Interviewer: Which surface of the target does this nanobody cover?

Designer: A mostly helical face of an Hpt domain-containing protein from Coprobacillaceae, where hydrophobic side chains lie beside positively charged ones. All the structures and effects on binding described here are computed predictions, not laboratory measurements.

Interviewer: The target sequence is: MNLKEAYQQFGGDYQGVMTRLQNEEMITRLAKKFIDDESYQSLKENLEKNNIDEAFRFVHTLKGICSNFGFNDLYESSCLLTEELRNRQTEHVEEYFKKITNDYEKVIQALKQLD

The starting nanobody is: QVQLVESGGGLVQAGGSLRLSCAASGRTSSIIFMGWFRQAPGKEREFVAAIDIIGGETYYADSVKGRFTISRDNAKNTVYLQMNSLKPEDTAVYYCAAVGPPPSDDDDGWFKLYWGQGTQVTVSS

Folding the sequences together gives this model.
């Protein structure tokens, strides 16, 4: 799978990341570092423990990563939970986290298939 | 924040060599990549070379492969671009770039693209 195909698979902005960084090999290397990023797992653990302030910090970090790499679907789902937790609301946390999980798994699966 | 300062530009005859330096300062511990872009008059800025600061892998534009070498001195937070066999087509402003932490506490994410002021390289026929 090439970089453009991966971005299509996970709902990303390939043109945006190419405009910023211009080198597919370098972008691939940077993006694959996300496979080892702890933000999603830390978010999950803190939500399970009802540590809302820490969960906010990790989803906020995840949102920023997604913005920088053009992971647009995961960016949008991360925005939903970020705003819920910013207001210390919990009504939609389970729903929004489920969206994040689905989008995150699409990104990770595609990135693992990059050469 | 991260600040980047280029040096080593100048005027050189075709076939000659120059070495550019880029020193990083500020919040440098989280820099992931450093590298070089260039912009010729009337053209878009283009990628030249980059190095993964941690792993040491190097990346080059096709137009400079075999002629340019990027290297690093992590103790000085400095990268170098050795430019050999220079051609008039290499004439441009060369910008240092880094992929590193976002500025300040109110930014999202774990990386941002930082730019230096640029240094002029002119290759005469």
């Amino acid at each position: 799978m090439n970089l453009k195909e991966a971005y299509q698979q996970f709902g990303g902005d390939y043109q945006g990341v190419m405009t910023r960084l211009q080198n597919e090999e370098m972008i691939t290397r940077l993006a694959k570092k996300f496979i080892d990023d702890e933000s999603y797992q830390s978010l999950k653990e803190n939500l399970e423990k009802n540590n809302i302030d820490e969960a906010f910090r990790f989803v906020h970090t995840l949102k920023g990563i997604c913005s920088n790499f053009g992971f647009n679907d995961l960016y949008e789902s991360s925005c939903l939970l970020t705003e819920e937790l910013r207001n210390r609301q919990t009504e939609h946390v389970e729903e929004y986290f489920k969206k994040i999980t689905n989008d995150y798994e699409k990104v990770i699966q595609a990135l693992k298939q990059l050469d | 924040q991260v600040q980047l300062v280029e040096s080593g530009g100048g005027l050189v005859q075709a076939g000659g060599s120059l070495r550019l330096s880029c020193a990083a300062s500020g919040r440098t511990s989280s820099i992931i990549f450093m590298g070089w872009f260039r912009q010729a008059p009337g053209k878009e800025r283009e990628f030249v070379a980059a190095i993964d600061i941690i792993g040491g892998e190097t990346y080059y534009a096709d137009s400079v492969k075999g002629r340019f070498t990027i290297s690093r001195d992590n103790a000085k937070n400095t990268v170098y671009l050795q430019m050999n066999s220079l051609k008039p087509e290499d004439t441009a402003v060369y910008y240092c770039a880094a992929v590193g932490p976002p500025p300040s506490d109110d930014d999202d994410g774990w990386f941002k693209l930082y730019w230096g002021q640029g240094t002029q390289v002119t290759v005469s026929s």

Numbering runs sequentially along each chain, with no antibody scheme. How do the two meet?

Designer: The binder's CDR1 lays I32 and F33 around target L30. In CDR2, D52 forms salt bridges with target R29 and K33, and E57 with R29. In CDR3, W110 and F111 cover target I65, N68 and F69, while the framework meets target Q22. Each candidate is built from the incumbent, the best design so far, and compared with it.

Interviewer: What does G55D do in CDR2?

Designer: It leaves predicted binding about the same, so the incumbent stays. Neither glycine nor aspartate holds a steady contact here. Elsewhere, binder I32 loses its packing on target K33, and binder V99 on target L30.

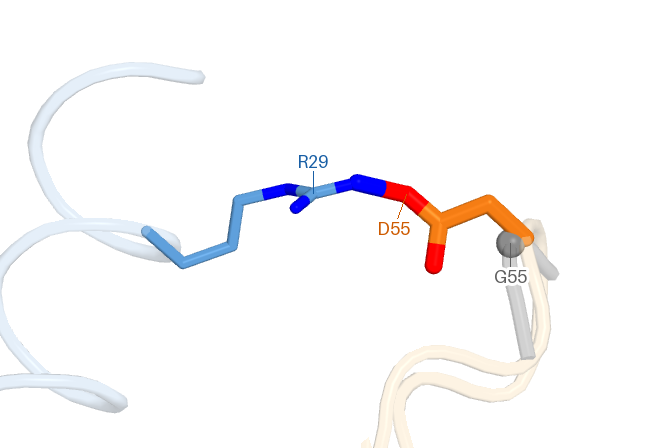
G55D near target R29, with the old residue gray, the new one orange and the target's blue. These views use one predicted model apiece and draw its polar contacts as dashes; a bond that most other predictions lack is treated as absent in the text.

Interviewer: And I32R, in CDR1?

Designer: That is predicted to bind worse. Isoleucine rests against target L30 and K33, whereas the arginine candidate cannot be placed reliably. A positive charge may be unwelcome beside a leucine and a lysine.

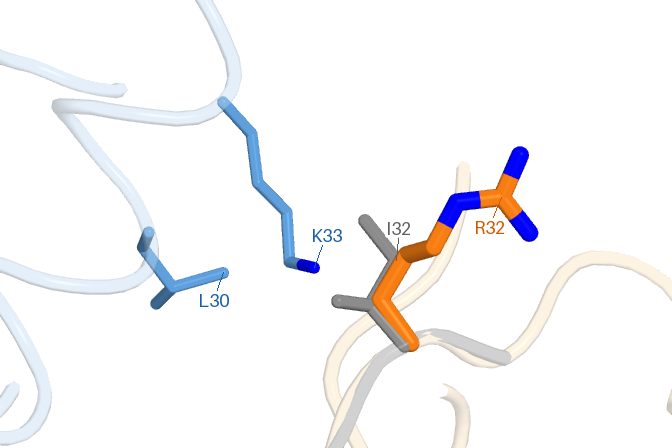
I32R, laid onto the earlier pose, with target L30 and K33.

Interviewer: What about I32Y+F33K+E57D+W110E, across all three loops?

Designer: It comes out far behind in the prediction, with no dependable pose. Binder F33, on target M26, R29 and L30, and binder W110, on target I65 and F69, both become charged. That plausibly spoils hydrophobic packing, though no single swap can be blamed.

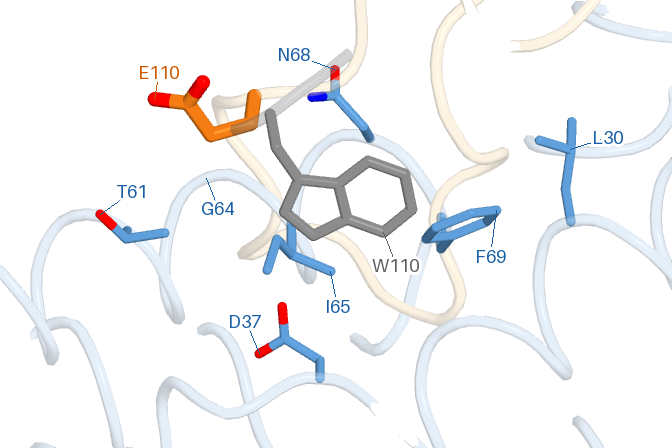
W110E, overlaid on the earlier pose, with target residues including D37, I65 and F69.

Interviewer: How does D52N+D108E+W110I+L113E fare?

Designer: It is predicted to weaken binding, and its placement is uncertain. The binder gives up the charge that pairs with target R29 and K33, loses the ring on I65 and F69, and puts an acid where leucine meets target L21. Any of these could matter.

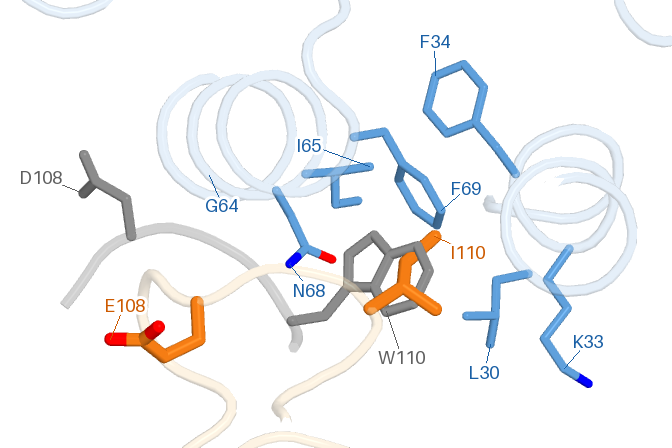
W110I+D108E with target residues including G64, I65, N68 and F69.

Interviewer: What about L113I alone, in CDR3?

Designer: The prediction is essentially level, and the swap is not kept. Isoleucine sits against target L21 as leucine does, suggesting that either shape fits, although binder W110 loses contact with target F69.

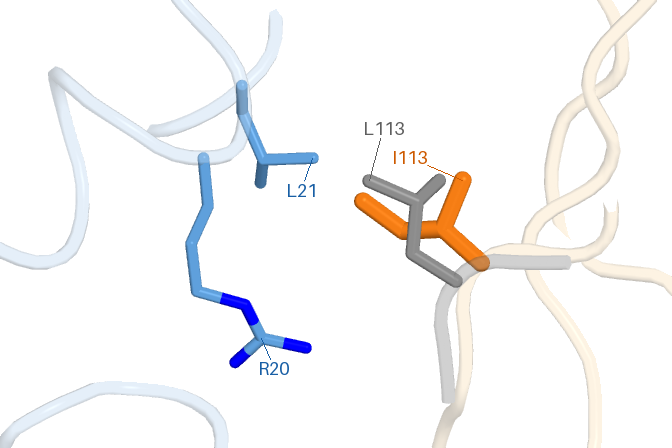
L113I beside target R20 and L21.

Interviewer: And F111Y, in the same loop?

Designer: Predicted binding hardly moves. Tyrosine keeps the backbone hydrogen bond to target N68 and the packing against F69, but no longer packs against N68. The added hydroxyl seems tolerated without offering anything.

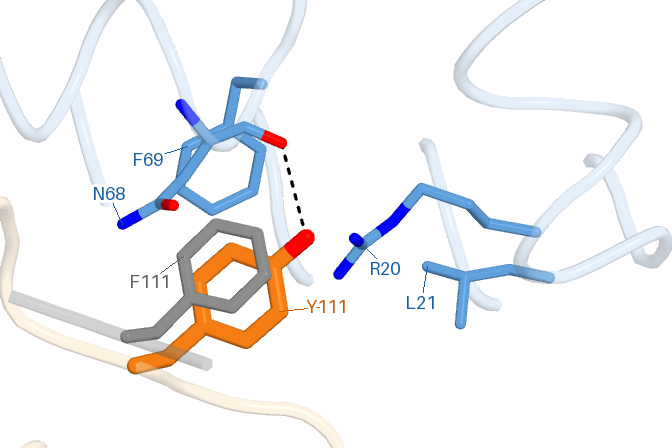
F111Y among target R20, L21, N68 and F69.

Interviewer: What happens with D52E in CDR2?

Designer: It ties with the incumbent in the prediction. The longer acid still pairs with target R29 and K33 and also lies against R29, while binder F37 and V99 lose their contacts. The starting design remains the incumbent.

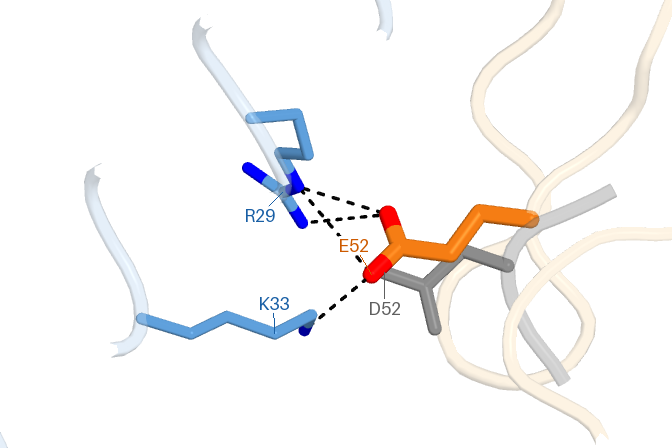
D52E with target R29 and K33.

Interviewer: How about D52L+D108Y+G109L+F111L?

Designer: This candidate is predicted to bind worse, and has no trustworthy pose. It removes the acid facing target R29 and K33 and the ring on N68 and F69, while adding bulk where CDR3 grazes target G64. Those effects cannot be separated.

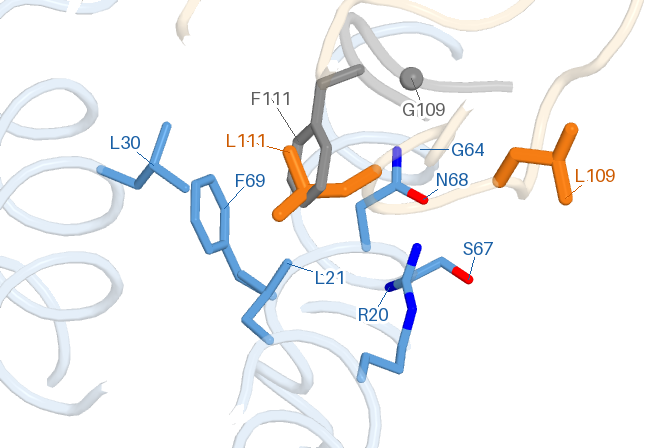
F111L+G109L, laid onto the earlier pose, with target residues including G64, N68 and F69.

Interviewer: And V99I+D107T+W110F+L113I, all in CDR3?

Designer: It is predicted to bind better and becomes the incumbent. I99 reaches target M26 as well as L30. T107 settles against target H60, which aspartate only brushes. F110 keeps target I65 and F69 and adds K33, while I113 eases away from target L21. A closer overall fit of the loop may explain the gain, but no one swap earns the credit.

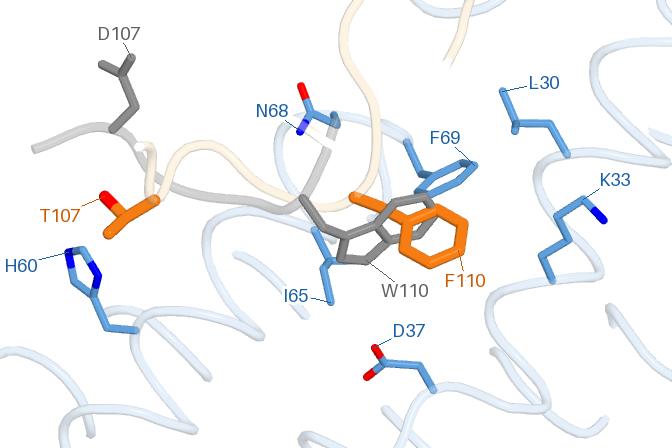
W110F+D107T with target residues including K33, H60, I65 and F69.

Interviewer: What does G55D do on this background?

Designer: Here it comes out ahead in the prediction and is carried forward. Where glycine has no stable partner, aspartate forms a salt bridge with target R29. Binder F110 also gains target F34 and a backbone hydrogen bond to N68, and binder F111 gains target L21. Since the same swap is neutral in the starting design, its value appears to depend on the altered CDR3.

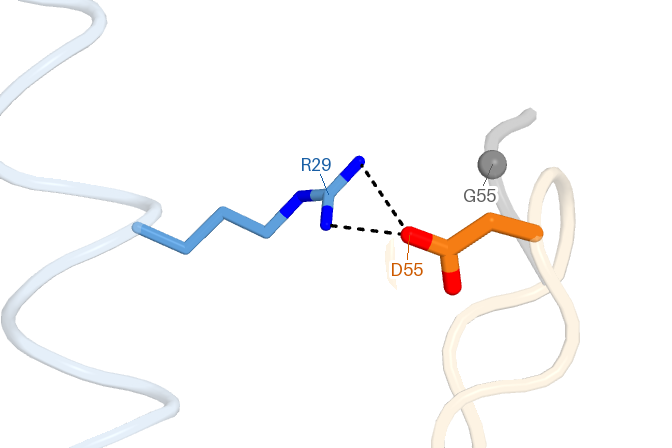
G55D with target R29.

Interviewer: And nearby, E57T?

Designer: It is predicted to strengthen binding, so it joins the incumbent. By now E57 has lost its original salt bridge to target R29, and threonine only skims that residue. The contacts don't explain the gain, though removing an unpaired acid near binder D52 and D55 might ease repulsion.

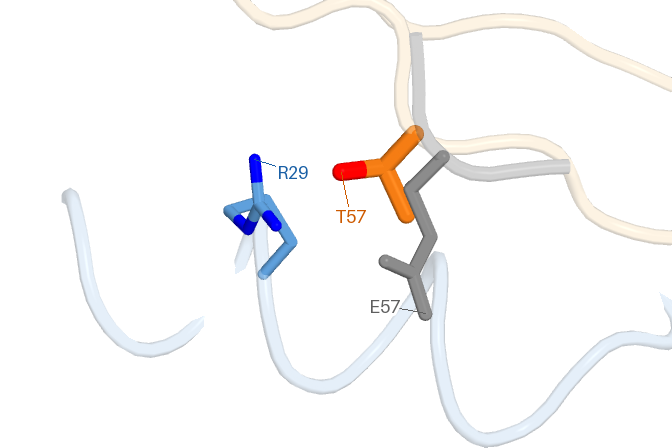
E57T beside target R29.

Interviewer: What comes of P101L in CDR3?

Designer: It is predicted to bind far worse. Neither residue steadily touches the target, yet binder F110 loses target F34 and its hydrogen bond to N68, and binder Y59 loses target N23. Proline restricts the backbone, so it may hold the loop in a useful shape.

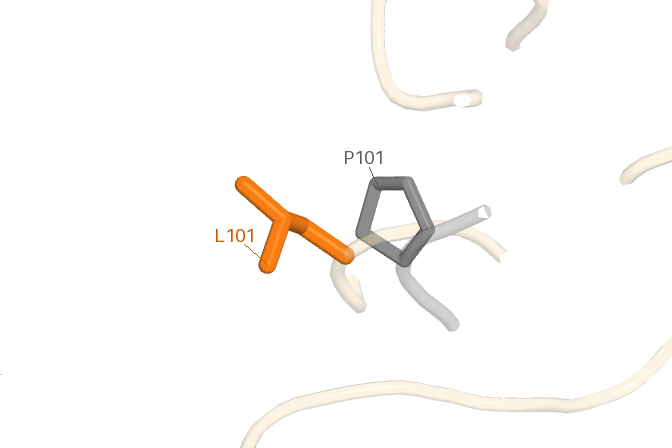
P101L, with no target residue close enough to draw.

Interviewer: How does D52V+Y59W+G109K+F111Y compare?

Designer: It falls far behind in the prediction and cannot be positioned with confidence. It removes an acid paired with target R29, enlarges the ring on target N23, E25 and M26, and puts lysine near target G64. F111Y alone is neutral in the starting design, which casts suspicion on the others without settling it.

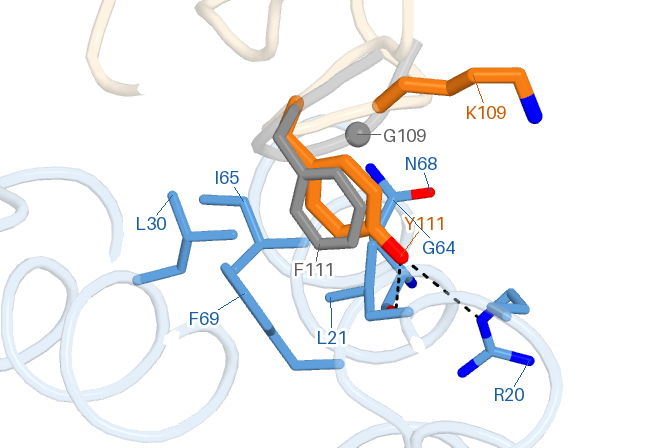
F111Y+G109K with target residues including L21, G64, N68 and F69.

Interviewer: What about F33Y in CDR1?

Designer: That swap is predicted to weaken binding. Phenylalanine spans target M26, R29 and L30, but tyrosine retains only M26. Its hydroxyl probably fits poorly on this largely nonpolar patch.

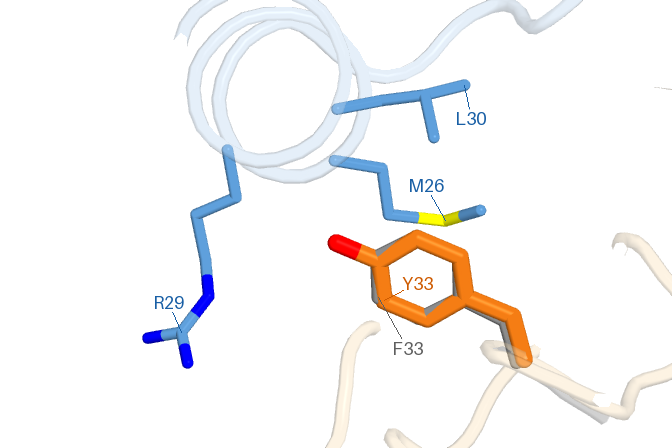
F33Y with target M26, R29 and L30.

Interviewer: And I99L, at the base of CDR3?

Designer: It is predicted to bind much worse. Both side chains lie against target L30, so the contacts offer no explanation. Isoleucine and the original valine both branch next to the backbone, which may support the loop in a way leucine cannot.

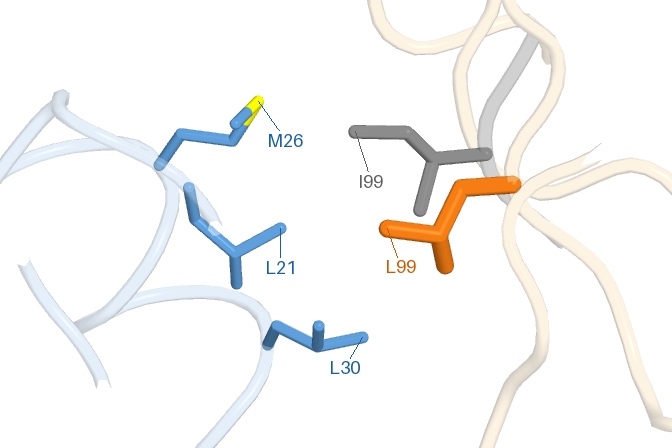
I99L with target L21, M26 and L30.

Interviewer: Where does D52Q+Y59S+T107L+F111Q land?

Designer: Far behind in the prediction, with no reliable pose. An acid facing target R29 is neutralized, the rings on target M26 and F69 become polar side chains, and the residue on target H60 grows. Lost packing and charge pairing are plausible causes, in unknown shares.

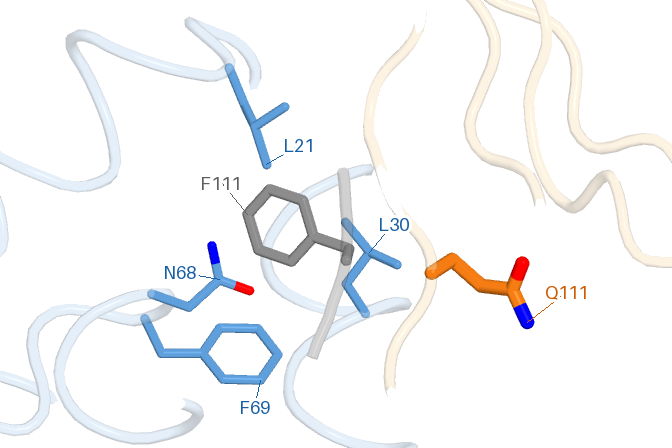
F111Q, overlaid on the earlier pose, with target L21, L30, N68 and F69.

Interviewer: What does G109R do by itself in CDR3?

Designer: It is predicted to weaken binding greatly. Glycine just grazes target G64, I65 and N68. Arginine makes backbone hydrogen bonds with target S67 and N68 and reaches Y75. However, binder F33 and D52 lose target R29, and binder I32 loses K33. Despite other gains, including binder D52 pairing with K33, the bulk seems to shift the binder into a poorer fit.

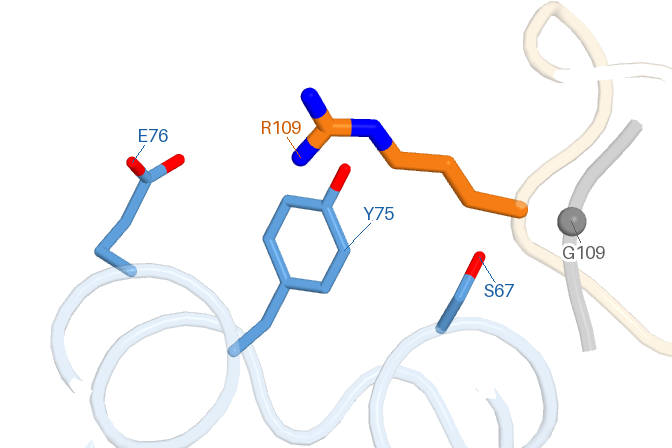
G109R, with the old binder laid onto the new pose, beside target S67, Y75 and E76.

Interviewer: And D55E in CDR2?

Designer: Predicted binding is about unchanged, so D55 stays. Either acid forms the salt bridge with target R29, suggesting that charge matters more than length here.

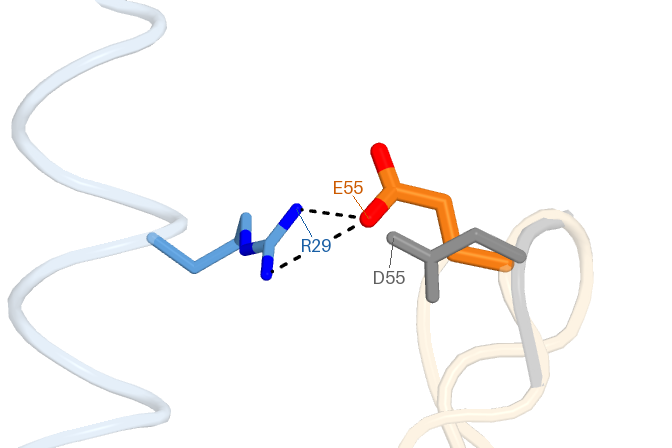
D55E with target R29.

Interviewer: Which design is best overall?

Designer: The one carrying G55D+E57T+V99I+D107T+W110F+L113I. It is predicted to bind far better than the start, with moderate confidence in the modelled interface.

Its sequence is: QVQLVESGGGLVQAGGSLRLSCAASGRTSSIIFMGWFRQAPGKEREFVAAIDIIDGTTYYADSVKGRFTISRDNAKNTVYLQMNSLKPEDTAVYYCAAIGPPPSDDTDGFFKIYWGQGTQVTVSS

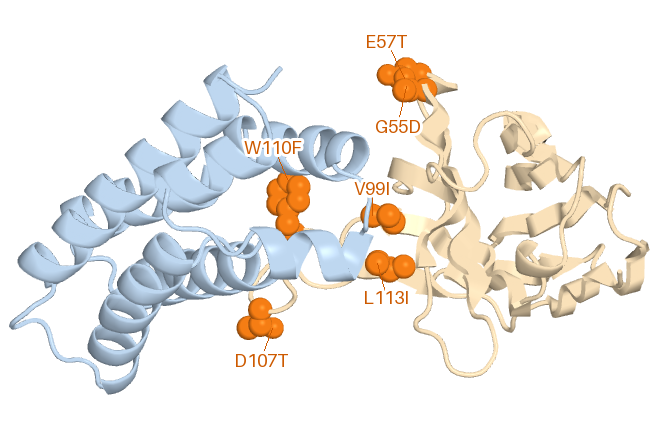
The whole final complex, with the target pale blue, the binder pale orange and side chains that differ from the start as orange spheres.

Interviewer: So what does this target want from a binder?

Designer: The predictions favor hydrophobic packing with acids alongside. Binder I32, F33 and I99 gather around target L30, with phenylalanine preferred to tyrosine at 33 and isoleucine to leucine at 99. Aromatic rings at binder 110 and 111 cover target I65, N68 and F69. Binder Y59 lies on target M26, T107 on H60, and an aliphatic side chain at 113 on L21, though these preferences are less well isolated. Acids at binder 52 and 55 pair with target R29, and with both present, threonine is favored over glutamate at 57.

The predictions also favor keeping binder P101 and G109, apparently for loop shape and clearance. They argue against bulk at 109, against putting charge at 32 and, on the evidence of combined swaps only, against removing the acid at 52 or trading the interface rings for charged or small polar side chains.